# Nanobody variants against a Caudoviricetes virion structural protein

Target, a virion structural protein from Caudoviricetes (possibly a single domain of it): MKYVMFKKVHKELTQYVPIVFPNIIVHADMAKAMLAGPLAGFVVHSAGEVSPLDMKPHGESSTLNVKADLPDDERRLLMNDYGAMYE

Starting binder, a 124-residue nanobody: EVQLVESGGGVVQPGRSLRLSCAASGFTISDYAMHWVRQAPGKGLEWIGNILTSGRTRYNPSLKSLVTISRDDSTNTLYLQMNSLRAEDTAIYYCARSLLPFVRFYFYFALGSWGKGTLVTVSS

Here is the predicted structure of the unmutated complex.
């Protein structure tokens, strides 16, 4: 699986949103789609791959020219309650 | 085993309507945010919209007047209704499930599980 971690910075606070998706989709294509749609106002923070068994992030995205942000992305992928963006 | 299977794709004429289905198994569809995403051949990916656990829907503003997302909890099935189809609607259509079950609001967009896609070709 691949992932892109998006962030939105507002003053001192940063909100993170992970998108996990199949390997057949290119990192840059996913990022463009999400930034043009539901994550408008966000930026790409990090990207790479995730192991489907344990959801551990690793690697990088050559199309986005970013790496997995370790160890913080591991914690971010496990978080299930942080900041409301939509209701 | 979590599975998402899209169906209802095919060749349709411009101006017609089409309803796509996404059959879900291995989880209860109403416990997750569900999404539709499409990719045109040789082109980029486009998010279409979602339906939240509450049943509330959100849409890509460029598609809002053309599409409707619904789900049938009794059949564990997600739907995409598309109207007034155009050549630029030719794409592989994917359904996707949120990464986490019922979370408060913002992890709706954390996607984790995807179907294999169904091809829609709009051709005169």
């Amino acid at each position: 699986m691949k992932y892109v971690m998006f962030k939105k910075v507002h003053k001192e606070l940063t909100q993170y949103v992970p998108i996990v998706f199949p390997n057949i989709i290119v990192h840059a294509d996913m990022a463009k789609a999400m930034l043009a749609g539901p994550l408008a106002g966000f930026v790409v923070h990090s990207a790479g791959e995730v192991s489907p068994l344990d959801m551990k992030p690793h690697g990088e995205s050559s199309t986005l020219n970013v790496k997995a942000d370790l160890p913080d992305d591991e914690r971010r992928l496990l978080m299930n309650d942080y900041g409301a963006m939509y209701e | 085993e979590v599975q998402l299977v899209e169906s209802g794709g095919g060749v349709v004429q411009p101006g017609r309507s089409l309803r796509l289905s996404c059959a879900a198994s291995g989880f209860t569809i109403s416990d997750y945010a569900m999404h539709w995403v499409r990719q045109a051949p040789g082109k980029g990916l486009e998010w279409i919209g979602n339906i939240l656990t509450s049943g509330r829907t959100r849409y890509n503003p460029s598609l809002k007047s053309l599409v409707t997302i619904s789900r049938d909890d009794s059949t564990n099935t997600l739907y995409l209704q598309m109207n007034s189809l155009r050549a630029e609607d030719t794409a592989i259509y994917y359904c996707a499930r949120s990464l986490l079950p019922f979370v408060r609001f913002y992890f709706y967009f954390a996607l984790g599980s995807w179907g294999k896609g169904t091809l829609v070709t709009v051709s005169s």

The site centers on a target strand, V17 to F21, with a helix carrying M30 and A33, a loop around P38 and the target's C-terminal stretch nearby. In the starting design, binder L111 in CDR3 and W114 in the framework hydrogen-bond to the backbone of target V20. Binder L45 lies against the helix, and binder W47 against target P38. Numbering is sequential along each chain and follows no antibody scheme. All structures and binding outcomes here are computed, and none has been measured.

Step 1. If Y to T at position 106 and F to G at position 109 are made in the binder's CDR3, predicted binding stays about the same. Y106 only grazes target M85 and Y86, whereas T106 rests against M85. G109 gives up the ring's contact with target P38 and just brushes I19. A gain may be offsetting a loss, or both changes may matter little. The start remains the running best.

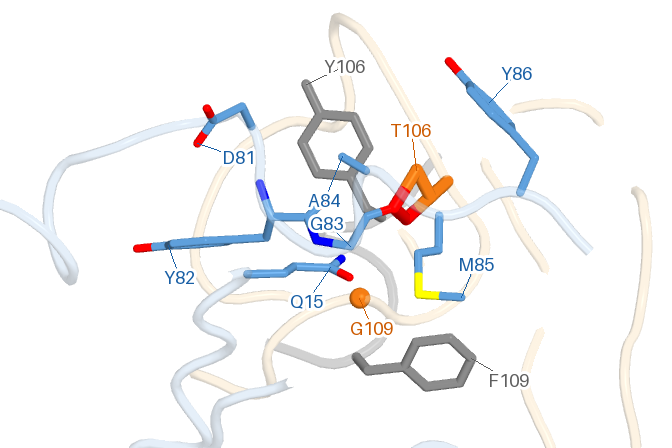
Y to T at 106 and F to G at 109, with old side chains gray, new ones orange and target residues, including M85 and Y86, blue. The close-ups each come from a single predicted structure, whose polar contacts are dashed; the discussion ignores those that don't recur across predictions.

Step 2. The modeled complex suggests that Y to V at position 106 with G to L at position 112 loosens binding versus the running best. Binder G112, in CDR3, lies close to target M1 and V20, where a leucine may not fit. The variant cannot be placed reliably, and neither substitution can be blamed alone. Both are dropped.

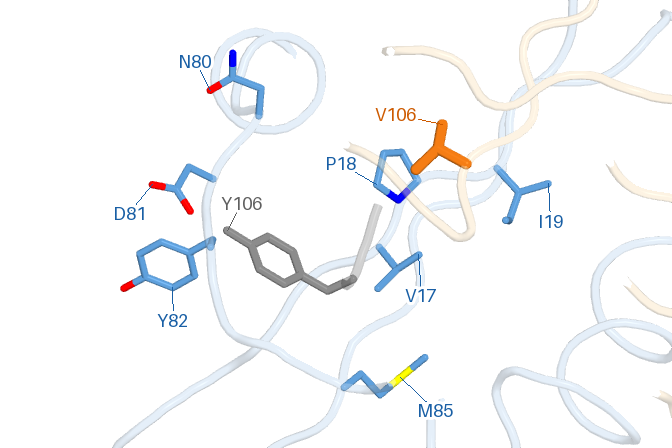
Y to V at 106, with the variant laid onto the earlier pose near target V17, Y82 and M85.

Step 3. With F to L at position 109 and A to K at position 110, the binder is predicted to grip the target worse. Beforehand, these CDR3 residues sit against target P38 and P18, respectively. No dependable pose emerges afterward, but a long, charged lysine plausibly suits that nonpolar spot poorly. The pair is set aside.

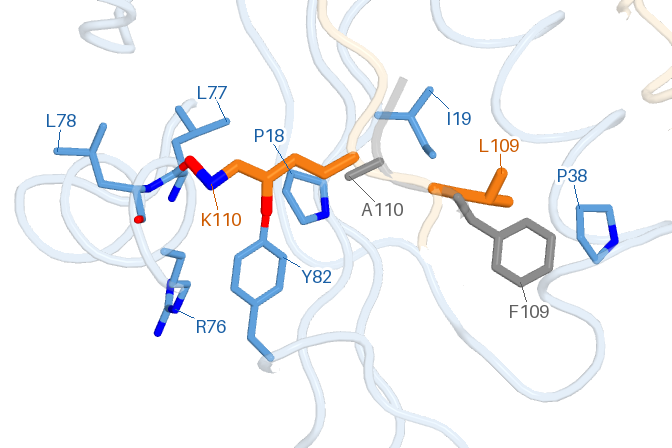
F to L at 109 and A to K at 110, with target P18, I19 and P38.

Step 4. Once F to G at position 109 is introduced alone, the computed interaction persists essentially unaltered. The ring's contact with target P38 gives way to faint touches on P18 and I19, while binder W47 gains target G37. The ring thus seems dispensable in this background, and the running best stands.

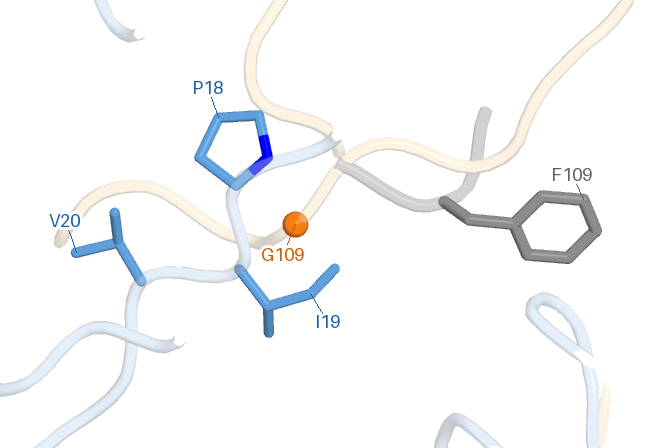
F to G at 109, with the old binder laid onto the new pose beside target P18, I19 and V20.

Step 5. If G to W at position 112 is engineered into the binder, the target is expected to find it a looser partner. Glycine needs almost no room beside target M1 and V20. The new pose is uncertain, but an indole probably crowds the strand where binder L111 and W114 form their hydrogen bonds. Glycine stays.

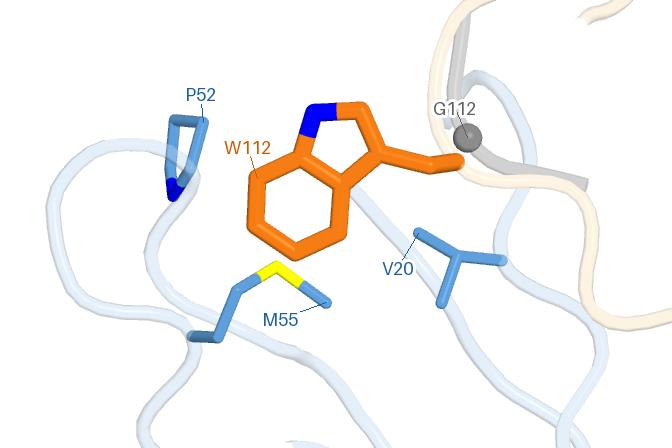
G to W at 112, with target V20, P52 and M55.

Step 6. V to N at position 103 with Y to F at position 106 counts as neutral for predicted binding. Position 103, in CDR3, has no lasting target contact either way, and F106 loses the tyrosine's light touch on target M85 and Y86. The pose shifts, and binder F105 gains target Y82 without evident benefit. Neither substitution is kept.

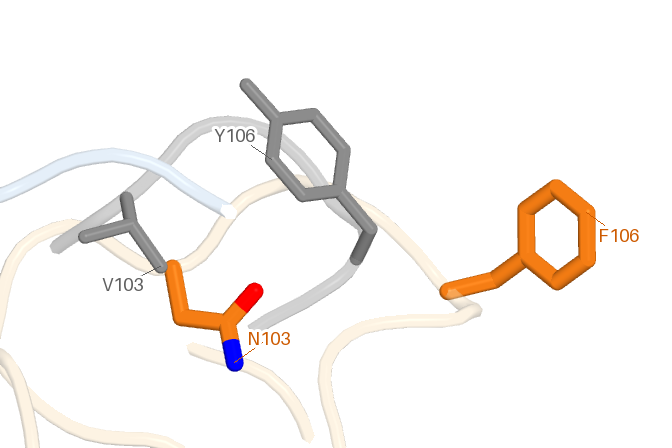
V to N at 103 and Y to F at 106, with the old binder laid onto the new pose and no target residue near enough to draw.

Step 7. If F to L at position 105 is made, binding is expected to be largely untouched. The CDR3 phenylalanine leans on target Y86 and E87, while leucine finds no stable partner. Contacts with the very end of the target chain may therefore contribute little. F105 remains.

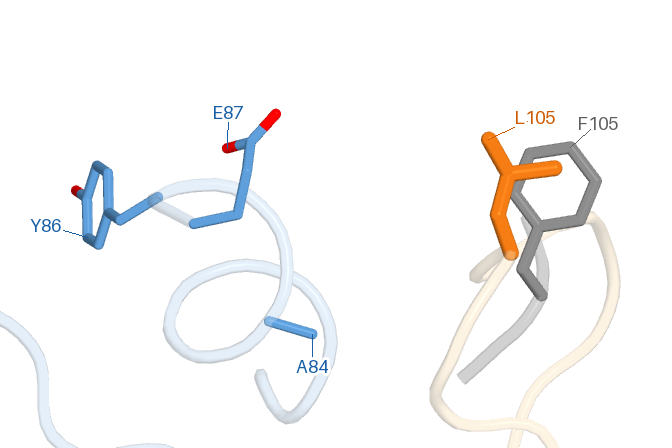
F to L at 105, with target A84, Y86 and E87.

Step 8. Modeling suggests that Y to K at position 106 with L to Q at position 111 loosens binding. L111 lies against target I19 and pairs its backbone with V20, whereas Y106 hardly reaches the target. A polar amide in place of that leucine is the likelier cause, although the variant has no trustworthy pose and the lysine may contribute. Both are discarded.

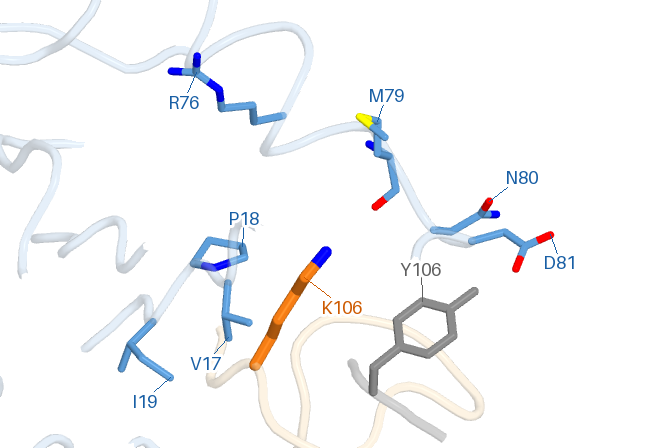
Y to K at 106, with the variant laid onto the earlier pose near target V17, N80 and D81.

Step 9. With L to F at position 100, the binder is predicted to grip the target better. This CDR3 leucine contacts target N80, while phenylalanine covers both M79 and N80. Binder F109 also picks up target L39. The broader ring probably buries more nonpolar surface, and methionine is a good partner for aromatics. This variant becomes the running best.

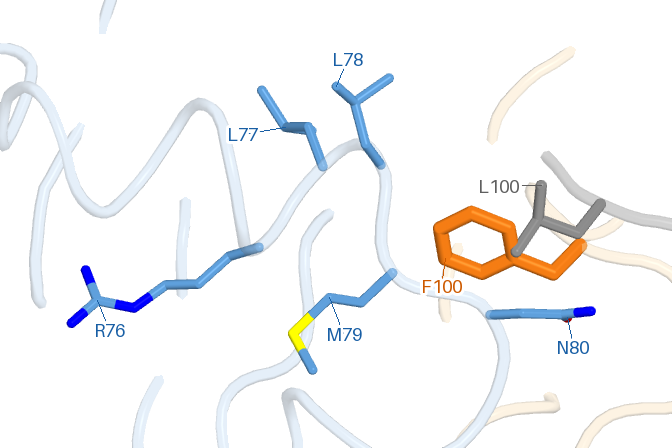
L to F at 100, with target R76 through N80.

Step 10. Once F to W at position 102 and A to F at position 110 are introduced, the modeled interaction weakens sharply. F102, in CDR3, has no persistent target contact, but A110 sits directly on target P18. Crowding at 110 is a reasonable inference, though there is no reliable pose to check it against. Neither substitution is retained.

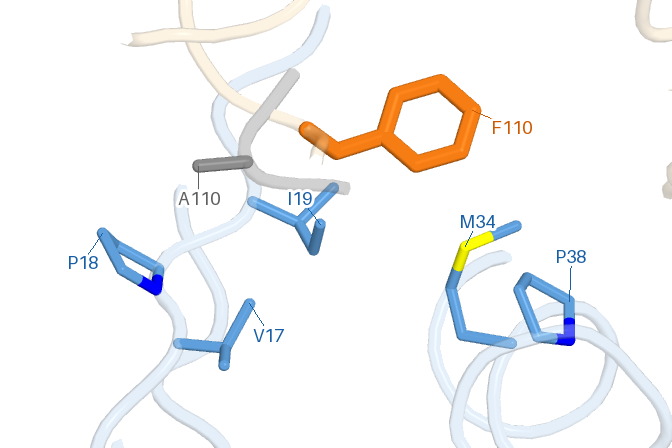
A to F at 110, with target V17, P18, I19, M34 and P38.

Step 11. If F to I at position 100 and F to W at position 109 are built in, the binder is expected to be a looser partner. I100 keeps target N80 but loses M79, and binder L99 comes off target P18. W109 holds target P38 and L39 and adds Y86, while binder Q39 gains a hydrogen bond to target D29. The additions apparently fail to repay the losses around position 100, and the running best is unchanged.

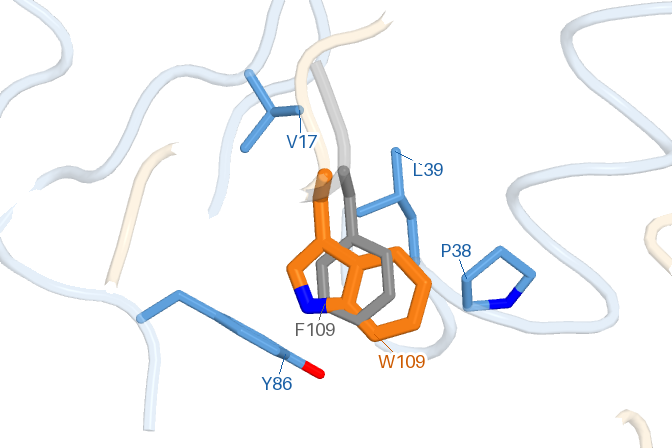
F to W at 109, with target V17, P38, L39 and Y86.

Step 12. G to F at position 112 is a heavy loser for predicted binding and is rejected. The glycine skims target M1 and V20, and with a ring there the binder has no convincing placement. As with tryptophan, a lack of room beside the strand is the likely reason.

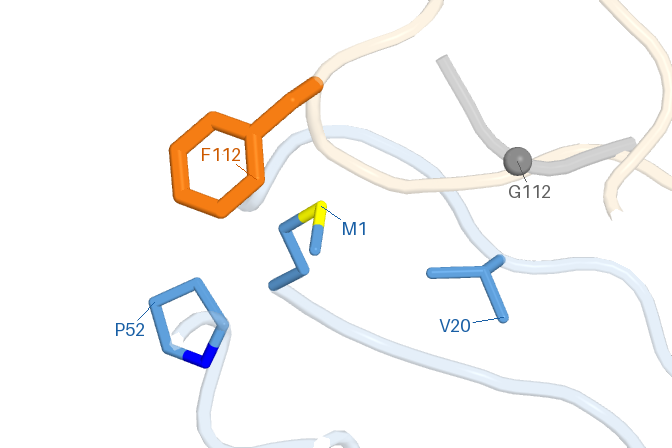
G to F at 112, with the variant laid onto the earlier pose near target M1, V20 and P52.

Step 13. If G to L at position 112 is made alone, predicted binding is severely compromised. The pose is again unresolved, but the space by target M1 and V20 seems too tight for aliphatic bulk as well. This substitution could account for step 2, although the background differs. Glycine is retained.

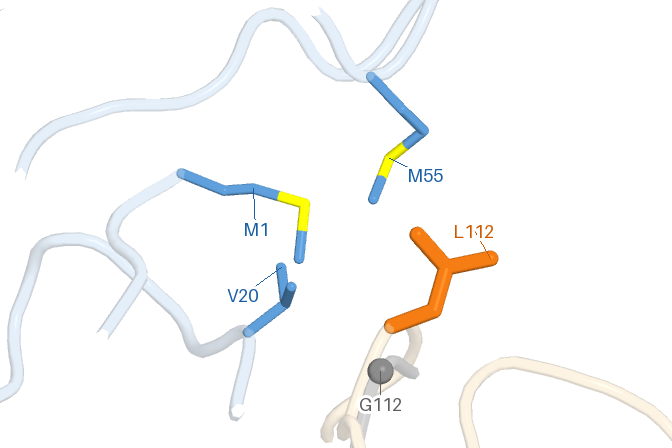
G to L at 112, with target M1, V20 and M55.

Step 14. The modeled complex suggests that I to F at position 29 with A to G at position 110 tightens binding. Binder position 29, in CDR1, makes no sustained target contact before or after. G110 trades alanine's contact with target P18 for light touches along V17, P18 and I19. Losing the methyl may let CDR3 settle along the strand, though an indirect effect of F29 cannot be excluded. Both enter the running best.

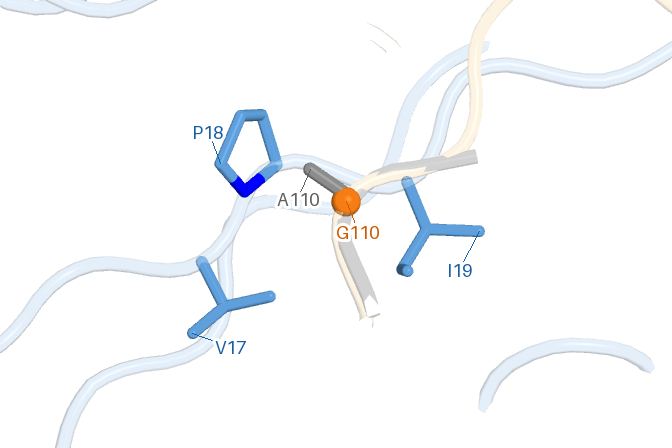
A to G at 110, with target V17, P18 and I19.

Step 15. With L to P at position 99 and F to G at position 109, the computed grip is far worse. The side chains removed from CDR3 contact target P18 (from 99) and P38 and L39 (from 109), and no clear pose survives. Proline may distort the loop. Glycine at 109 is neutral in step 4, but next to G110 it could add too much flexibility. Both are dropped.

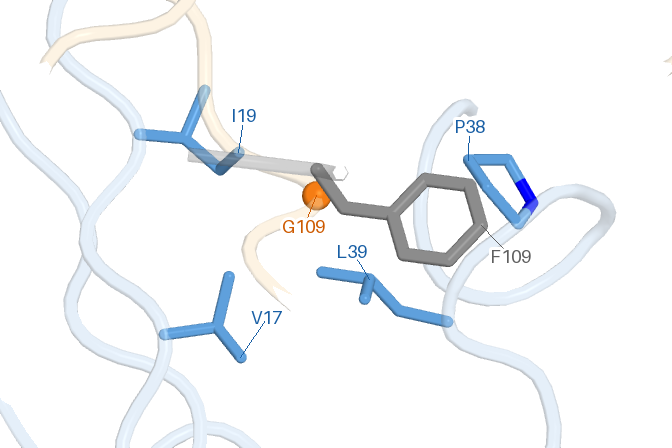
F to G at 109, with the variant laid onto the earlier pose near target V17, I19, P38 and L39.

Step 16. Once Y to L at position 106 and L to V at position 111 are introduced, the predicted interaction weakens greatly. Position 106 goes from no regular contact to grazing target Q15. V111 keeps target I19 and the backbone hydrogen bond to V20, but lacks the one that L111 now makes to P18. Binder F100 also loses target L77. The shorter, beta-branched valine may disturb the strand pairing, although it is not tested alone. The pair is not kept.

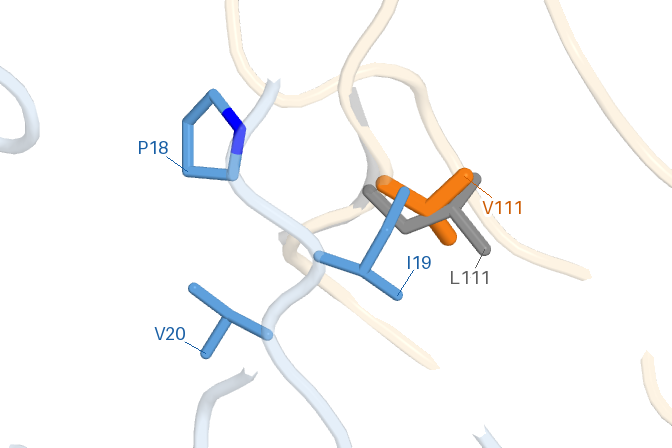
L to V at 111, with target P18, I19 and V20.

Step 17. If F to T at position 107 and F to L at position 109 are engineered into CDR3, the target is expected to find the binder a tighter partner. Position 107 moves its faint contacts from target Y82 and G83 to V17 and A84. L109 keeps target L39 and exchanges P38 for V17, while binder W47 loses target M34. Smaller side chains may fit better near the strand, but the credit belongs to the pair, and both join the running best.

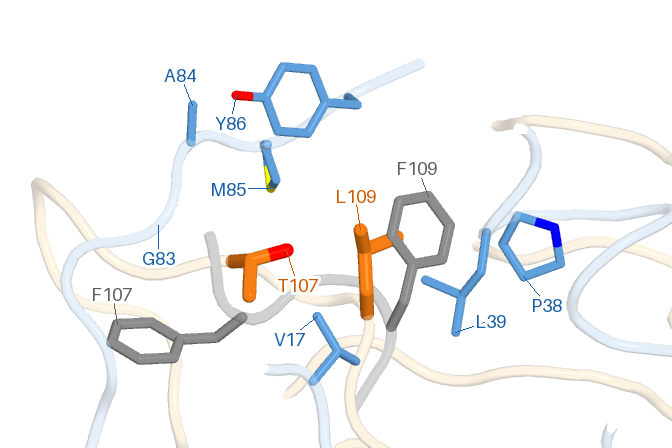
F to T at 107 and F to L at 109, with target V17, P38, L39 and A84.

Step 18. F to D at position 100 with L to F at position 109 amounts to a large loss in predicted binding. F100 by now lies on target L77, L78 and M79, whereas aspartate leaves that hydrophobic patch to contact and hydrogen-bond with N80. F109 returns from target V17 to P38, keeping L39. Binder W47 regains target M34, and binder Y108 gains target Y82. Replacing the ring at 100 with a charge probably costs most, though the reversal at 109 may add to it. Neither is adopted.

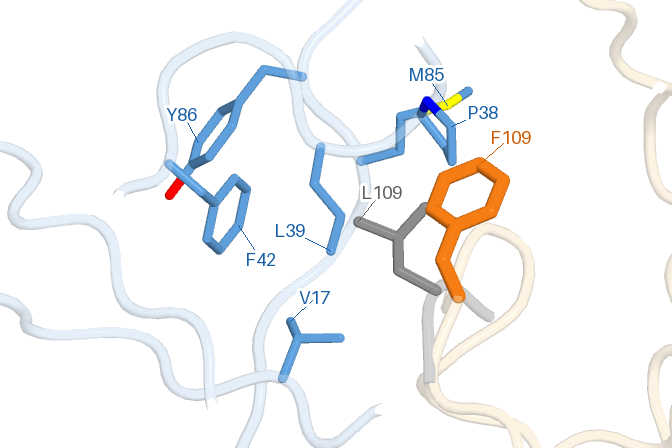
L to F at 109, with target V17, P38, L39 and F42.

The best design overall comes from step 17 and is predicted to bind far better than the start, with a confidently modeled interface. It carries I to F at position 29, L to F at 100, F to T at 107, F to L at 109 and A to G at 110.

Final sequence: EVQLVESGGGVVQPGRSLRLSCAASGFTFSDYAMHWVRQAPGKGLEWIGNILTSGRTRYNPSLKSLVTISRDDSTNTLYLQMNSLRAEDTAIYYCARSLFPFVRFYTYLGLGSWGKGTLVTVSS

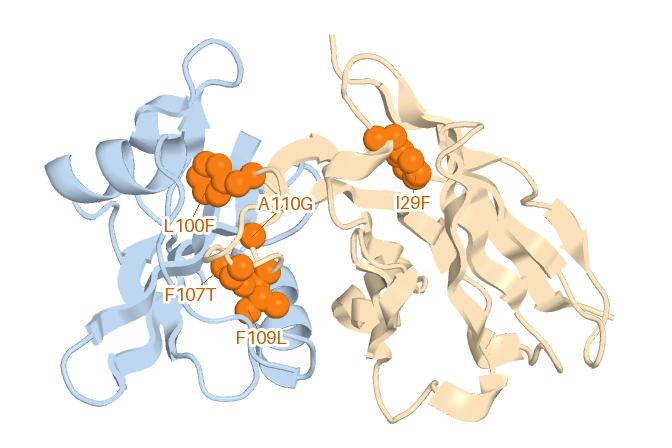
The whole final complex, with the target pale blue, the binder pale orange and side chains that differ from the start as orange spheres.

The predictions favor a binder that pairs with the target's strand and covers the nonpolar surface around it. Binder L111 makes backbone hydrogen bonds to target P18 and V20 and contacts I19 and M34. Binder W114 bonds to target V20 and covers F21, P22, I25 and M30. Binder L45, W47 and L99 extend this hydrophobic face, and binder R56 forms a salt bridge with target E87, though none of these is tested alone.

The best-supported gain is phenylalanine at binder position 100, facing target L77 to M79. The models also favor glycine at 112 and a very small residue at 110. Leucine at 109 is favored together with threonine at 107, while 103, 105 and 106 tolerate some change. The predictions argue most firmly against bulk at 112. On the evidence of paired substitutions, they also disfavor large residues at 110, glutamine or valine at 111, proline at 99, and isoleucine or aspartate at 100.